# Reshaping a minibinder for a Streptomyces helicase-associated domain

The target was a helicase-associated domain-containing protein from Streptomyces, and the sequence used may represent only one of its domains.

Target sequence: MKGSGPFLRGLAALQQYAQREGHVRVPRQWTEHLPTASTGAAGAAEGGGDVSAVRLGVWLSNTRQRRENLTGEQRQALAALGVDWAA

The site was mostly helical. One stretch offered Phe7, Leu8, Arg9, Leu11, Ala12 and Gln15, and another ran from Glu73 to Leu81, with the N-terminal Met1 nearby.

Starting binder, 92 residues: SEERRIEIEVKGKNVTIKLVGTFEETKKGKYRFRSQVNITGNKKVDPELIALIKATGKPPETREYTEDQLIKEYKRNLVLAEFFAKVLEENQ

Modelled complex:
């Protein structure tokens, strides 16, 4: 699946947001912070490092605009998170 | 209260993804749900992809769920596990 790393990163951030917030109405300027594998993770919460940061609001908006390029599997994953335009 | 465990297993050709969820009733009709993602058999898969997939399995442990919310989480986790298995298979 071409480009799956960036999509998976956005999807992981969206899942974390949805699990915390209970919905996927992400503000356009929202940045979500993911835990990193091991490097820098201990200080990431306080340092605000861009290493784990995802511009989730922008990512979701861009993904919607380009939704005709999504595979069926990508649509199903987004729909499972509650993204209504992906159903 | 008693902990209950559910496992969702998606087997691909070279990869197995197992989602392990535990449930604990905290109040009548309310549950704490924790999950994590275990990946096996992915010897030559991009470690960044593995790290991202594992990140999706660590929800905040303080959130309480109703039974309906748990059913939705189960369905969501199944679809996501199937998607992750396909991504991992396509990358090795």
């Amino acid at each position: 699946m071409k480009g799956s790393g960036p999509f998976l990163r956005g999807l992981a951030a969206l899942q974390q947001y949805a699990q915390r917030e209970g919905h996927v109405r992400v503000p356009r300027q929202w940045t979500e912070h993911l835990p990193t594998a091991s490097t820098g993770a201990a200080g990431a919460a306080e340092g605000g490092g861009d290493v784990s940061a995802v511009r989730l609001g922008v990512w979701l908006s861009n993904t919607r605009q380009r939704r005709e390029n999504l595979t069926g599997e990508q649509r199903q994953a987004l729909a499972a998170l509650g993204v209504d335009w992906a159903a | 209260s008693e902990e209950r465990r559910i496992e969702i297993e998606v087997k691909g050709k070279n990869v197995t993804i197992k989602l392990v969820g535990t449930f604990e009733e905290t109040k009548k009709g309310k549950y704490r749900f924790r999950s994590q993602v275990n990946i096996t058999g992915n010897k030559k898969v991009d470690p960044e992809l593995i790290a991202l997939i594992k990140a999706t399995g660590k929800p905040p442990e303080t959130r309480e769920y109703t039974e309906d919310q748990l059913i939705k989480e189960y369905k969501r986790n199944l679809v996501l596990a199937e998607f992750f298995a396909k991504v991992l298979e396509e990358n090795q």

The binder's first helix laid Leu49, Leu52 and Ile53 against target Leu8, and Thr56 against target Ala12 and Gln15. Its second helix set Phe83 among target residues from both stretches. All structures and binding outcomes here are a model's predictions, not measurements. Each round edited the binder's baseline, the best design up to that point.

## Round 1: Lys58Asn/Pro59Met

With Lys58Asn/Pro59Met, the model judged binding far more likely. Both loop residues had only grazed target Gln19; afterwards Asn58 brushed target Gln15, and Met59 brushed both glutamines. Elsewhere, binder Thr62 and Arg76 gained hydrogen bonds to target Gln19 and Gln15, respectively, and Thr56 reached target Leu11, though binder Leu80 and Arg76 lost packing. Removing proline's backbone constraint may have let the binder settle differently, but neither edit was tested alone. Both entered the baseline.

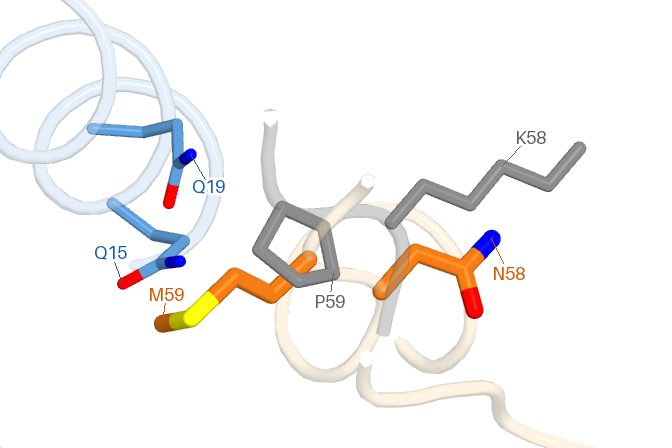
Lys58Asn/Pro59Met near target Gln15 and Gln19, with the old binder laid onto the new pose, old side chains gray, new ones orange and target residues blue. Each close-up shows one of several predicted models, with close polar atoms joined by dashes; the text goes by what most predictions agree on, which may be fewer bonds.

## Round 2: Leu52Ile/Thr56Met

Leu52Ile/Thr56Met left the binder far less likely to bind, by the model. Ile52 still met target Leu8 and Arg9, and Met56 extended threonine's packing from target Leu11 to Ala12 and Gln15, with a backbone hydrogen bond to Gln15. However, the new hydrogen bonds from binder Thr62 and Arg76 vanished. Isoleucine branches closer to the backbone than leucine and may have fitted less well, though the pairing left the cause open. The baseline stood.

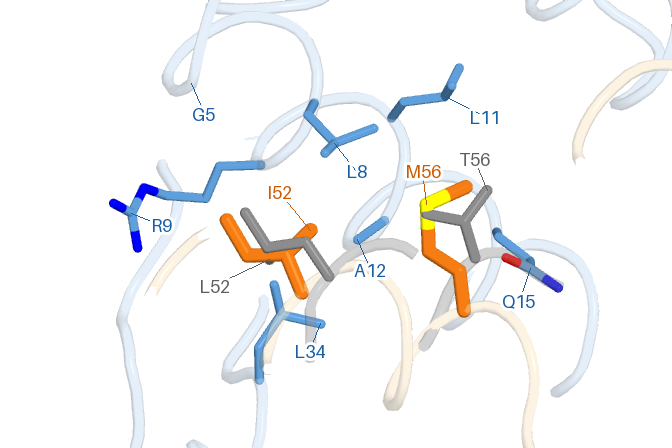
Leu52Ile/Thr56Met beside target Leu8, Arg9, Leu11, Ala12 and Gln15.

## Round 3: Ala55Lys/Glu90Asp

The model found Ala55Lys/Glu90Asp more likely to bind. Ala55 had hardly reached the target, whereas Lys55 lay against its Ala12, Gln16 and Leu34 and hydrogen-bonded to Gln16. Lysine's long hydrocarbon stem and polar tip plausibly suited this mixed surface. Binder Thr56 also gained a hydrogen bond to the target's Ala12 backbone, while the shorter Asp90 gave up glutamate's faint contact with target Met1 and Ser4. The pair was carried forward.

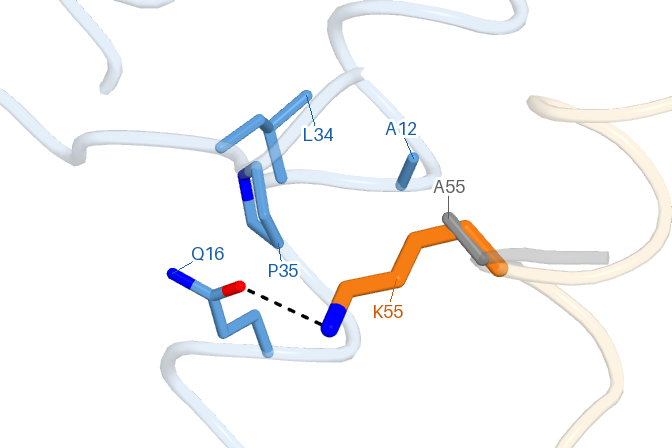
Ala55Lys with target Ala12, Gln16, Leu34 and Pro35.

## Round 4: Asp46Asn/Asp90Lys

Predicted binding became far less likely with Asp46Asn/Asp90Lys, and the edits were dropped. Neither aspartate had held a steady target contact, and the variant could not be placed reliably, so contacts offered no explanation. Both edits made the binder more positive, which may have mattered.

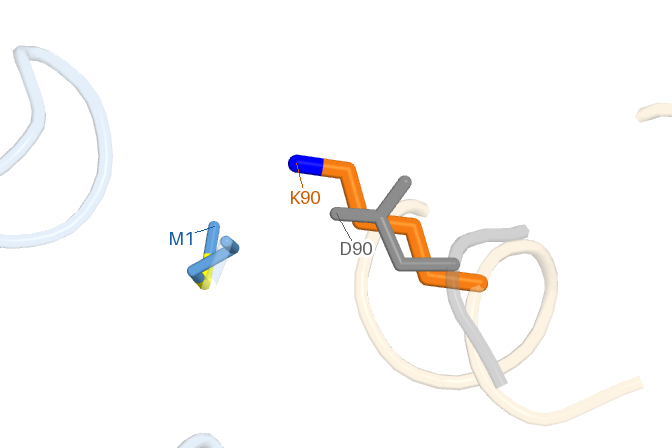
Asp90Lys near target Met1.

## Round 5: Lys55Ala/Met59Pro

Lys55Ala/Met59Pro, which restored the starting residues, was far less likely to bind in the model. Ala55 lost lysine's hold on target Ala12, Gln16 and Leu34 and merely skimmed Pro35. Pro59 packed against target Gln19, but binder Thr56 lost its contact with target Leu11 and its bond to Ala12. This supported keeping Lys55 and Met59 without separating their contributions.

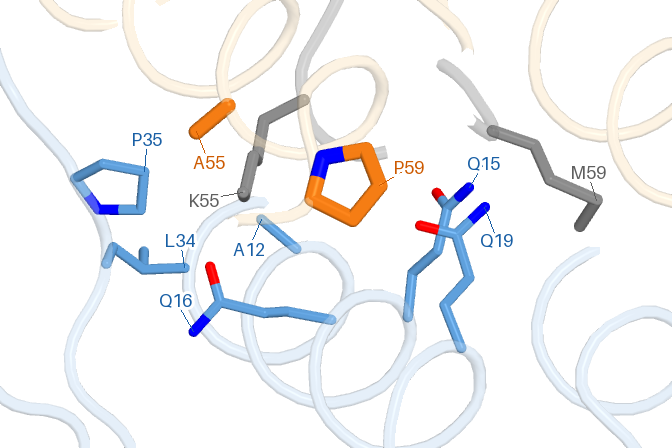
Lys55Ala/Met59Pro with target Ala12, Gln15, Gln16, Gln19, Leu34 and Pro35.

## Round 6: Phe84Tyr/Asp90Glu

For Phe84Tyr/Asp90Glu, the modelled likelihood of binding fell sharply. Tyr84 turned a glancing contact with target Leu8 into packing and hydrogen-bonded to Gln15, while Glu90 reached target Met1 and Ser4. Meanwhile binder Lys55 slipped off target Ala12 and Leu34, and Thr56 off Leu11. The second helix's gains may have come at the first helix's expense. Neither edit was kept.

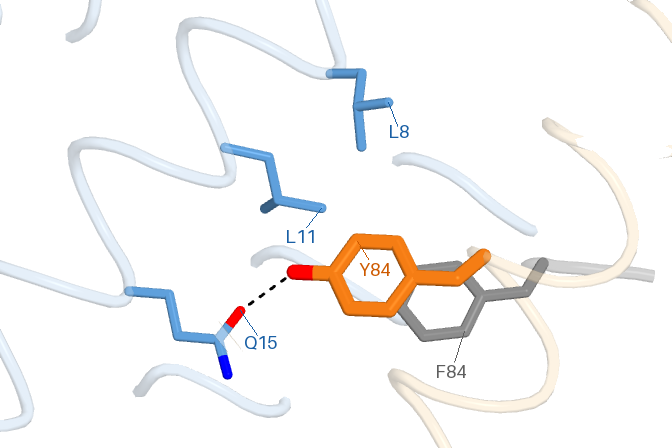
Phe84Tyr beside target Leu8, Leu11 and Gln15.

## Round 7: Leu52Phe/Thr56Ile

The model rated Leu52Phe/Thr56Ile far less likely to bind, and the baseline held. Leu52 had rested on target Leu8 and Arg9, and Thr56 on Leu11 and Ala12. No dependable pose emerged afterwards. A rigid ring may have crowded the first helix's interface, and isoleucine lacks threonine's hydroxyl, but either explanation remained a guess.

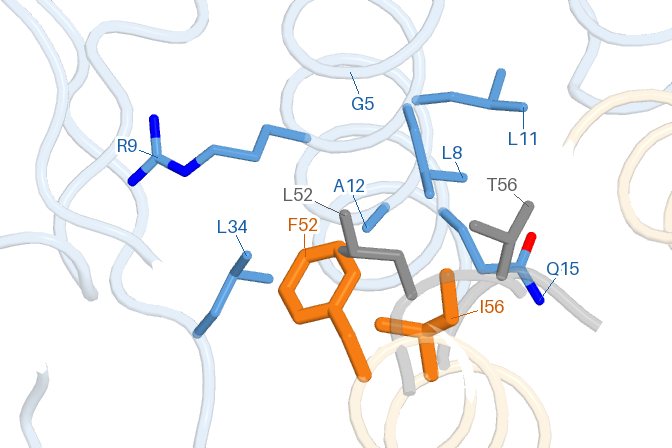
Leu52Phe/Thr56Ile facing target Leu8, Arg9, Leu11 and Ala12.

## Round 8: Val79Glu/Asp90Met

Val79Glu/Asp90Met made binding far less likely by the model's estimate, and was discarded. Val79, on the second helix, had packed against target Gln76 and Ala80, while Asp90 had no stable partner. The variant's placement was uncertain. A longer, charged side chain could be costly against alanine's methyl group, although Met90 may have contributed too.

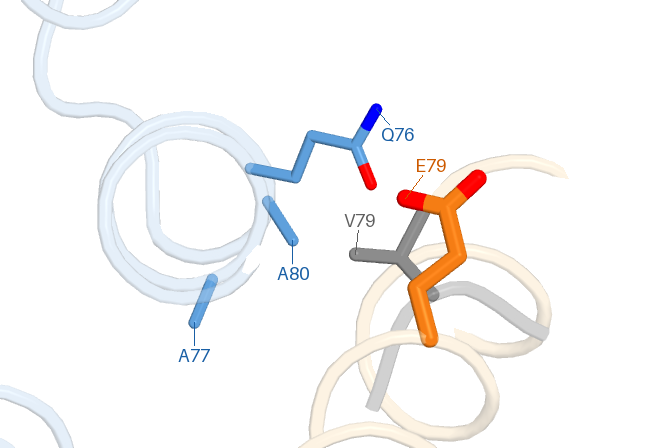
Val79Glu near target Gln76, Ala77 and Ala80, with the variant laid onto the earlier design's pose.

## Round 9: Ala51Asn

Ala51Asn was about as likely to bind as the baseline, by the model. Alanine had made no steady contact, but Asn51 reached target Ala37, whose backbone also hydrogen-bonded to binder Glu48. In exchange, binder Lys55 lost target Ala12 and Gln16. The gains and losses apparently cancelled, and Ala51 stayed.

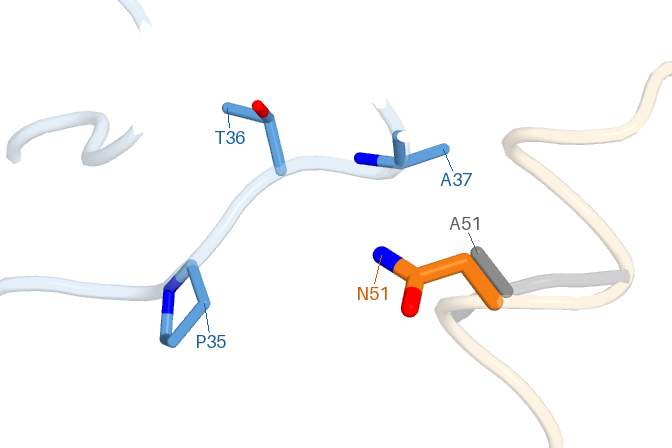
Ala51Asn beside target Pro35, Thr36 and Ala37.

## Round 10: Leu49Ala/Leu52Ala

With Leu49Ala/Leu52Ala, the binder was predicted to be far less likely to bind. Both leucines had covered target Leu8, and Leu52 also met Arg9. The model could not settle on a pose for the trimmed variant, probably because methyl groups were too short to bury that hydrophobic patch. The leucines were retained.

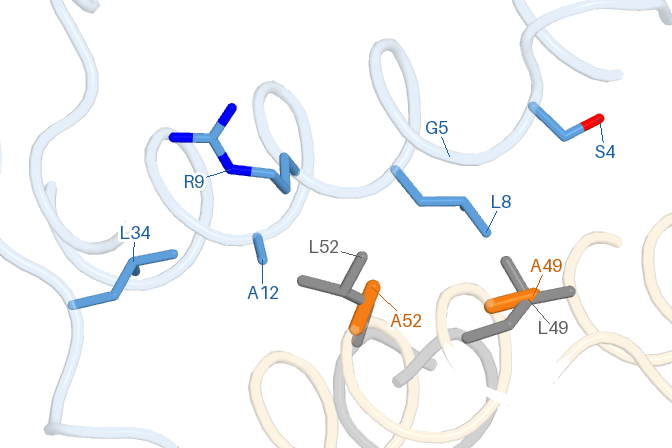
Leu49Ala/Leu52Ala around target Ser4, Gly5, Leu8 and Arg9.

## Round 11: Leu52Ile/Met59Leu

Leu52Ile/Met59Leu also came out far less likely to bind in the model, leaving the baseline unchanged. With no trustworthy pose, the fate of the contacts from position 52 to target Leu8 and Arg9, and from 59 to Gln15 and Gln19, was unknown. Both edits preserved hydrophobicity, suggesting that shape mattered at one position or both.

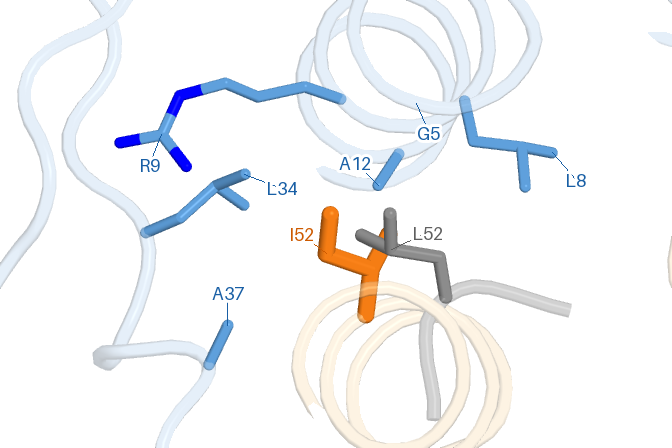
Leu52Ile near target Leu8, Arg9 and Ala12.

## Round 12: Thr56Asp/Phe83Tyr

The model considered Thr56Asp/Phe83Tyr far less likely to bind and gave it no convincing pose. Thr56 had lain on target Leu11 and Ala12, and Phe83 among target Phe7, Leu11, Glu73, Gln74 and Ala77. The edits brought a charge and a hydroxyl toward nonpolar surface, where shedding water may have been costly. Both were rejected.

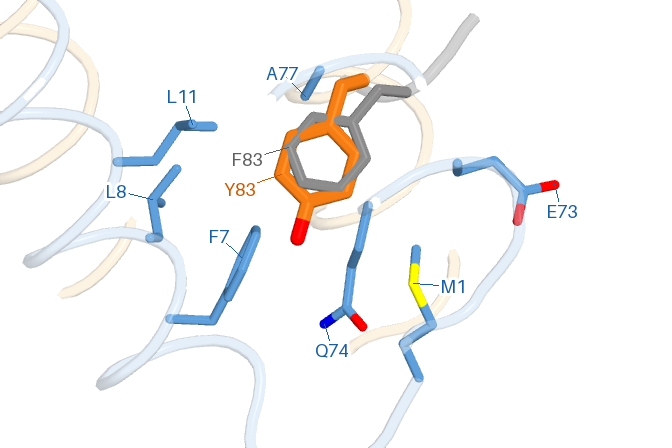
Phe83Tyr among target Phe7, Leu11, Glu73, Gln74 and Ala77.

## Round 13: Leu52Ile/Lys55Gly

After Leu52Ile/Lys55Gly, modelled binding was far less likely. Ile52 kept target Leu8 and Arg9, but Gly55 lost target Ala12, Gln16 and Leu34, only brushing Pro35. As in round 5, binder Thr56 also lost its target Leu11 contact and Ala12 bond, hinting that Lys55 helped seat its neighbour. Glycine also tends to destabilize helices. The baseline remained.

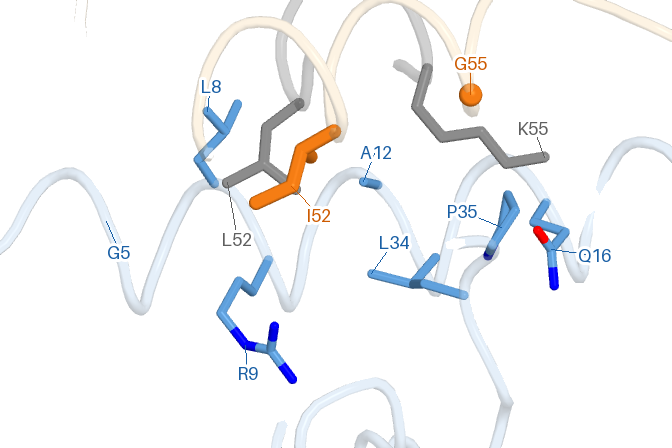
Leu52Ile/Lys55Gly with target Leu8, Arg9, Ala12, Gln16, Leu34 and Pro35.

## Round 14: Val79Ile

Val79Ile lowered the predicted likelihood of binding. Isoleucine met the same target residues, Gln76 and Ala80, while binder Thr56 lost its hydrogen bond to the target's Ala12 backbone. The extra carbon may have nudged the binder out of a close fit, so valine was kept.

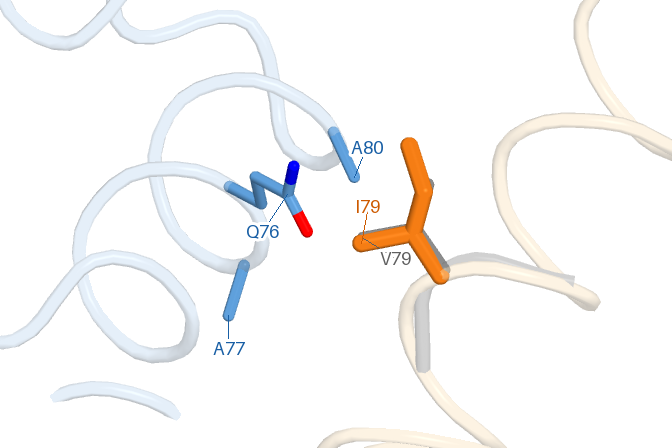
Val79Ile against target Gln76, Ala77 and Ala80.

## Round 15: Glu61Ala

Glu61Ala was less likely to bind, according to the model, and was not adopted. Neither residue at this loop position touched the target steadily, so contacts did not explain the decline. An indirect effect of charge or loop shape was possible.

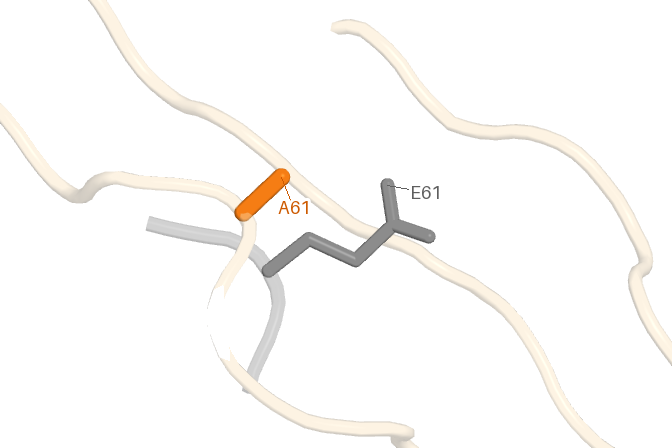
Glu61Ala, with no target residue close enough to be drawn.

## Round 16: Thr56Met

By the model, Thr56Met was more likely to bind, and it joined the baseline. Met56 kept target Leu11 and Ala12, added packing on Gln15, and traded the hydrogen bond to Ala12 for a backbone one to Gln15. Its flexible, unbranched chain probably followed this surface better. Binder Glu48 gained a salt bridge to target Arg9, while Leu49, Lys55 and Pro60 each shed some packing. The result pointed toward Ile52 as the liability in round 2, although the baseline had since changed.

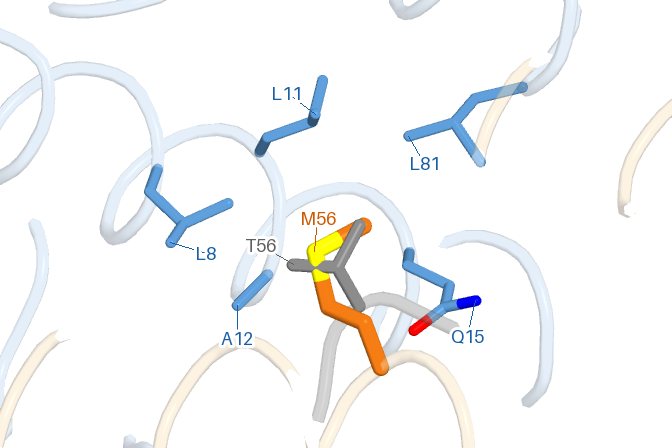
Thr56Met among target Leu8, Leu11, Ala12, Gln15 and Leu81.

## Round 17: Leu52Phe/Phe83Val

Leu52Phe/Phe83Val was far less likely to bind in the prediction, with no reliable pose. It altered both the leucine on target Leu8 and Arg9 and the ring spanning target Met1, Phe7, Leu11, Glu73, Gln74 and Ala77. Valine probably could not fill that space, but Phe52 had also appeared in round 7's decline. Neither was carried forward.

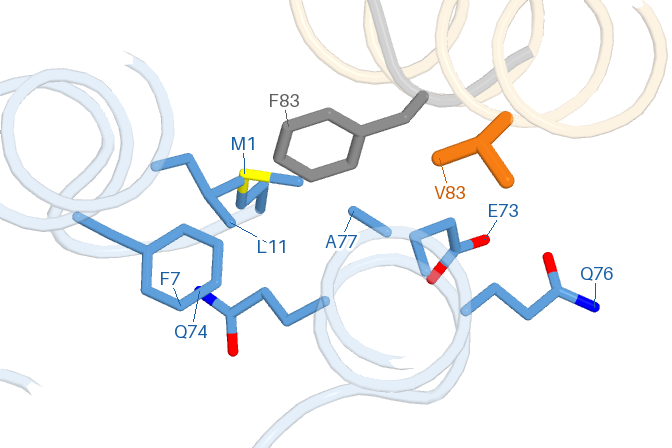
Phe83Val among target Met1, Phe7, Leu11, Glu73, Gln74 and Ala77.

## Round 18: Val37Ile/Arg76Val

Val37Ile/Arg76Val raised the modelled likelihood of binding, and both edits were kept. Binder position 37, on a strand, had no steady target contact before or after. Val76 packed on target Ala80 as arginine had, perhaps suiting that small nonpolar spot better. Binder Leu49 gained packing on target Ser4, and Met59 on Gln19. The credit could not be divided between the edits.

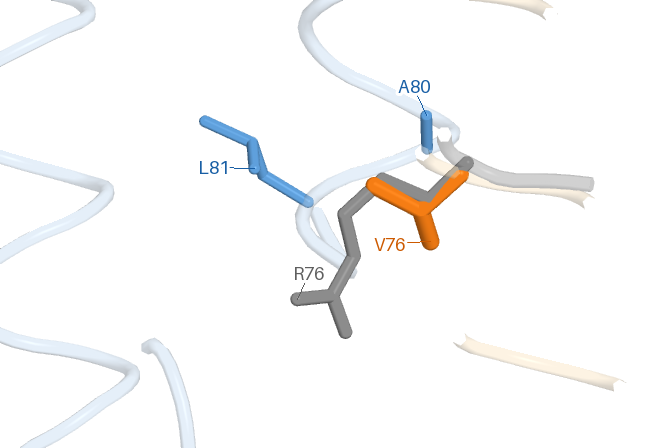
Arg76Val beside target Ala80 and Leu81.

## The resulting design

The best design carried Val37Ile/Ala55Lys/Thr56Met/Lys58Asn/Pro59Met/Arg76Val/Glu90Asp. The model found it far more likely to bind than the starting design and was confident in its interface.

Final sequence: SEERRIEIEVKGKNVTIKLVGTFEETKKGKYRFRSQINITGNKKVDPELIALIKKMGNMPETREYTEDQLIKEYKVNLVLAEFFAKVLEDNQ

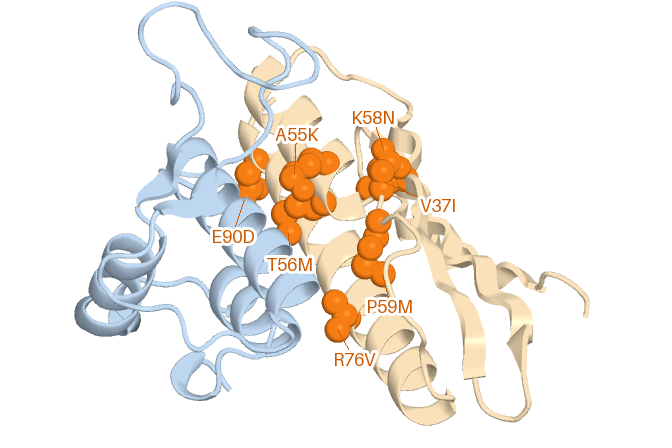
The whole final complex, with the target pale blue, the binder pale orange and side chains that differ from the start as orange spheres.

## What the target wants from a binder

On the binder's first helix, the predictions favor aliphatic cover for target Leu8, supplied by Leu52 and Ile53, with Leu49 alongside. Every variant replacing Leu52 fared far worse, though each carried a second edit. They also favor a long residue with a polar tip at 55, reaching target Gln16 and Leu34, and methionine at 56 across target Leu11, Ala12 and Gln15, the only gain traced to a single edit. In the following loop, they favor Asn58 and Met59 as a pair, along with Glu61.

On the second helix, the predictions favor Phe83 bridging the target's helices and compact valines at 76 and 79 against target Ala80. Acidic residues served at the edges, with Glu48 pairing with target Arg9 and Asp90 ultimately meeting target Met1.

The predictions argue against enlarging Val79 and, less certainly because the edits were paired, against shortening Lys55, replacing Phe83, or putting charge at 56 or 79. They favor a fit that seats both helices together, since extra contacts at an edited residue did not by themselves make binding more likely.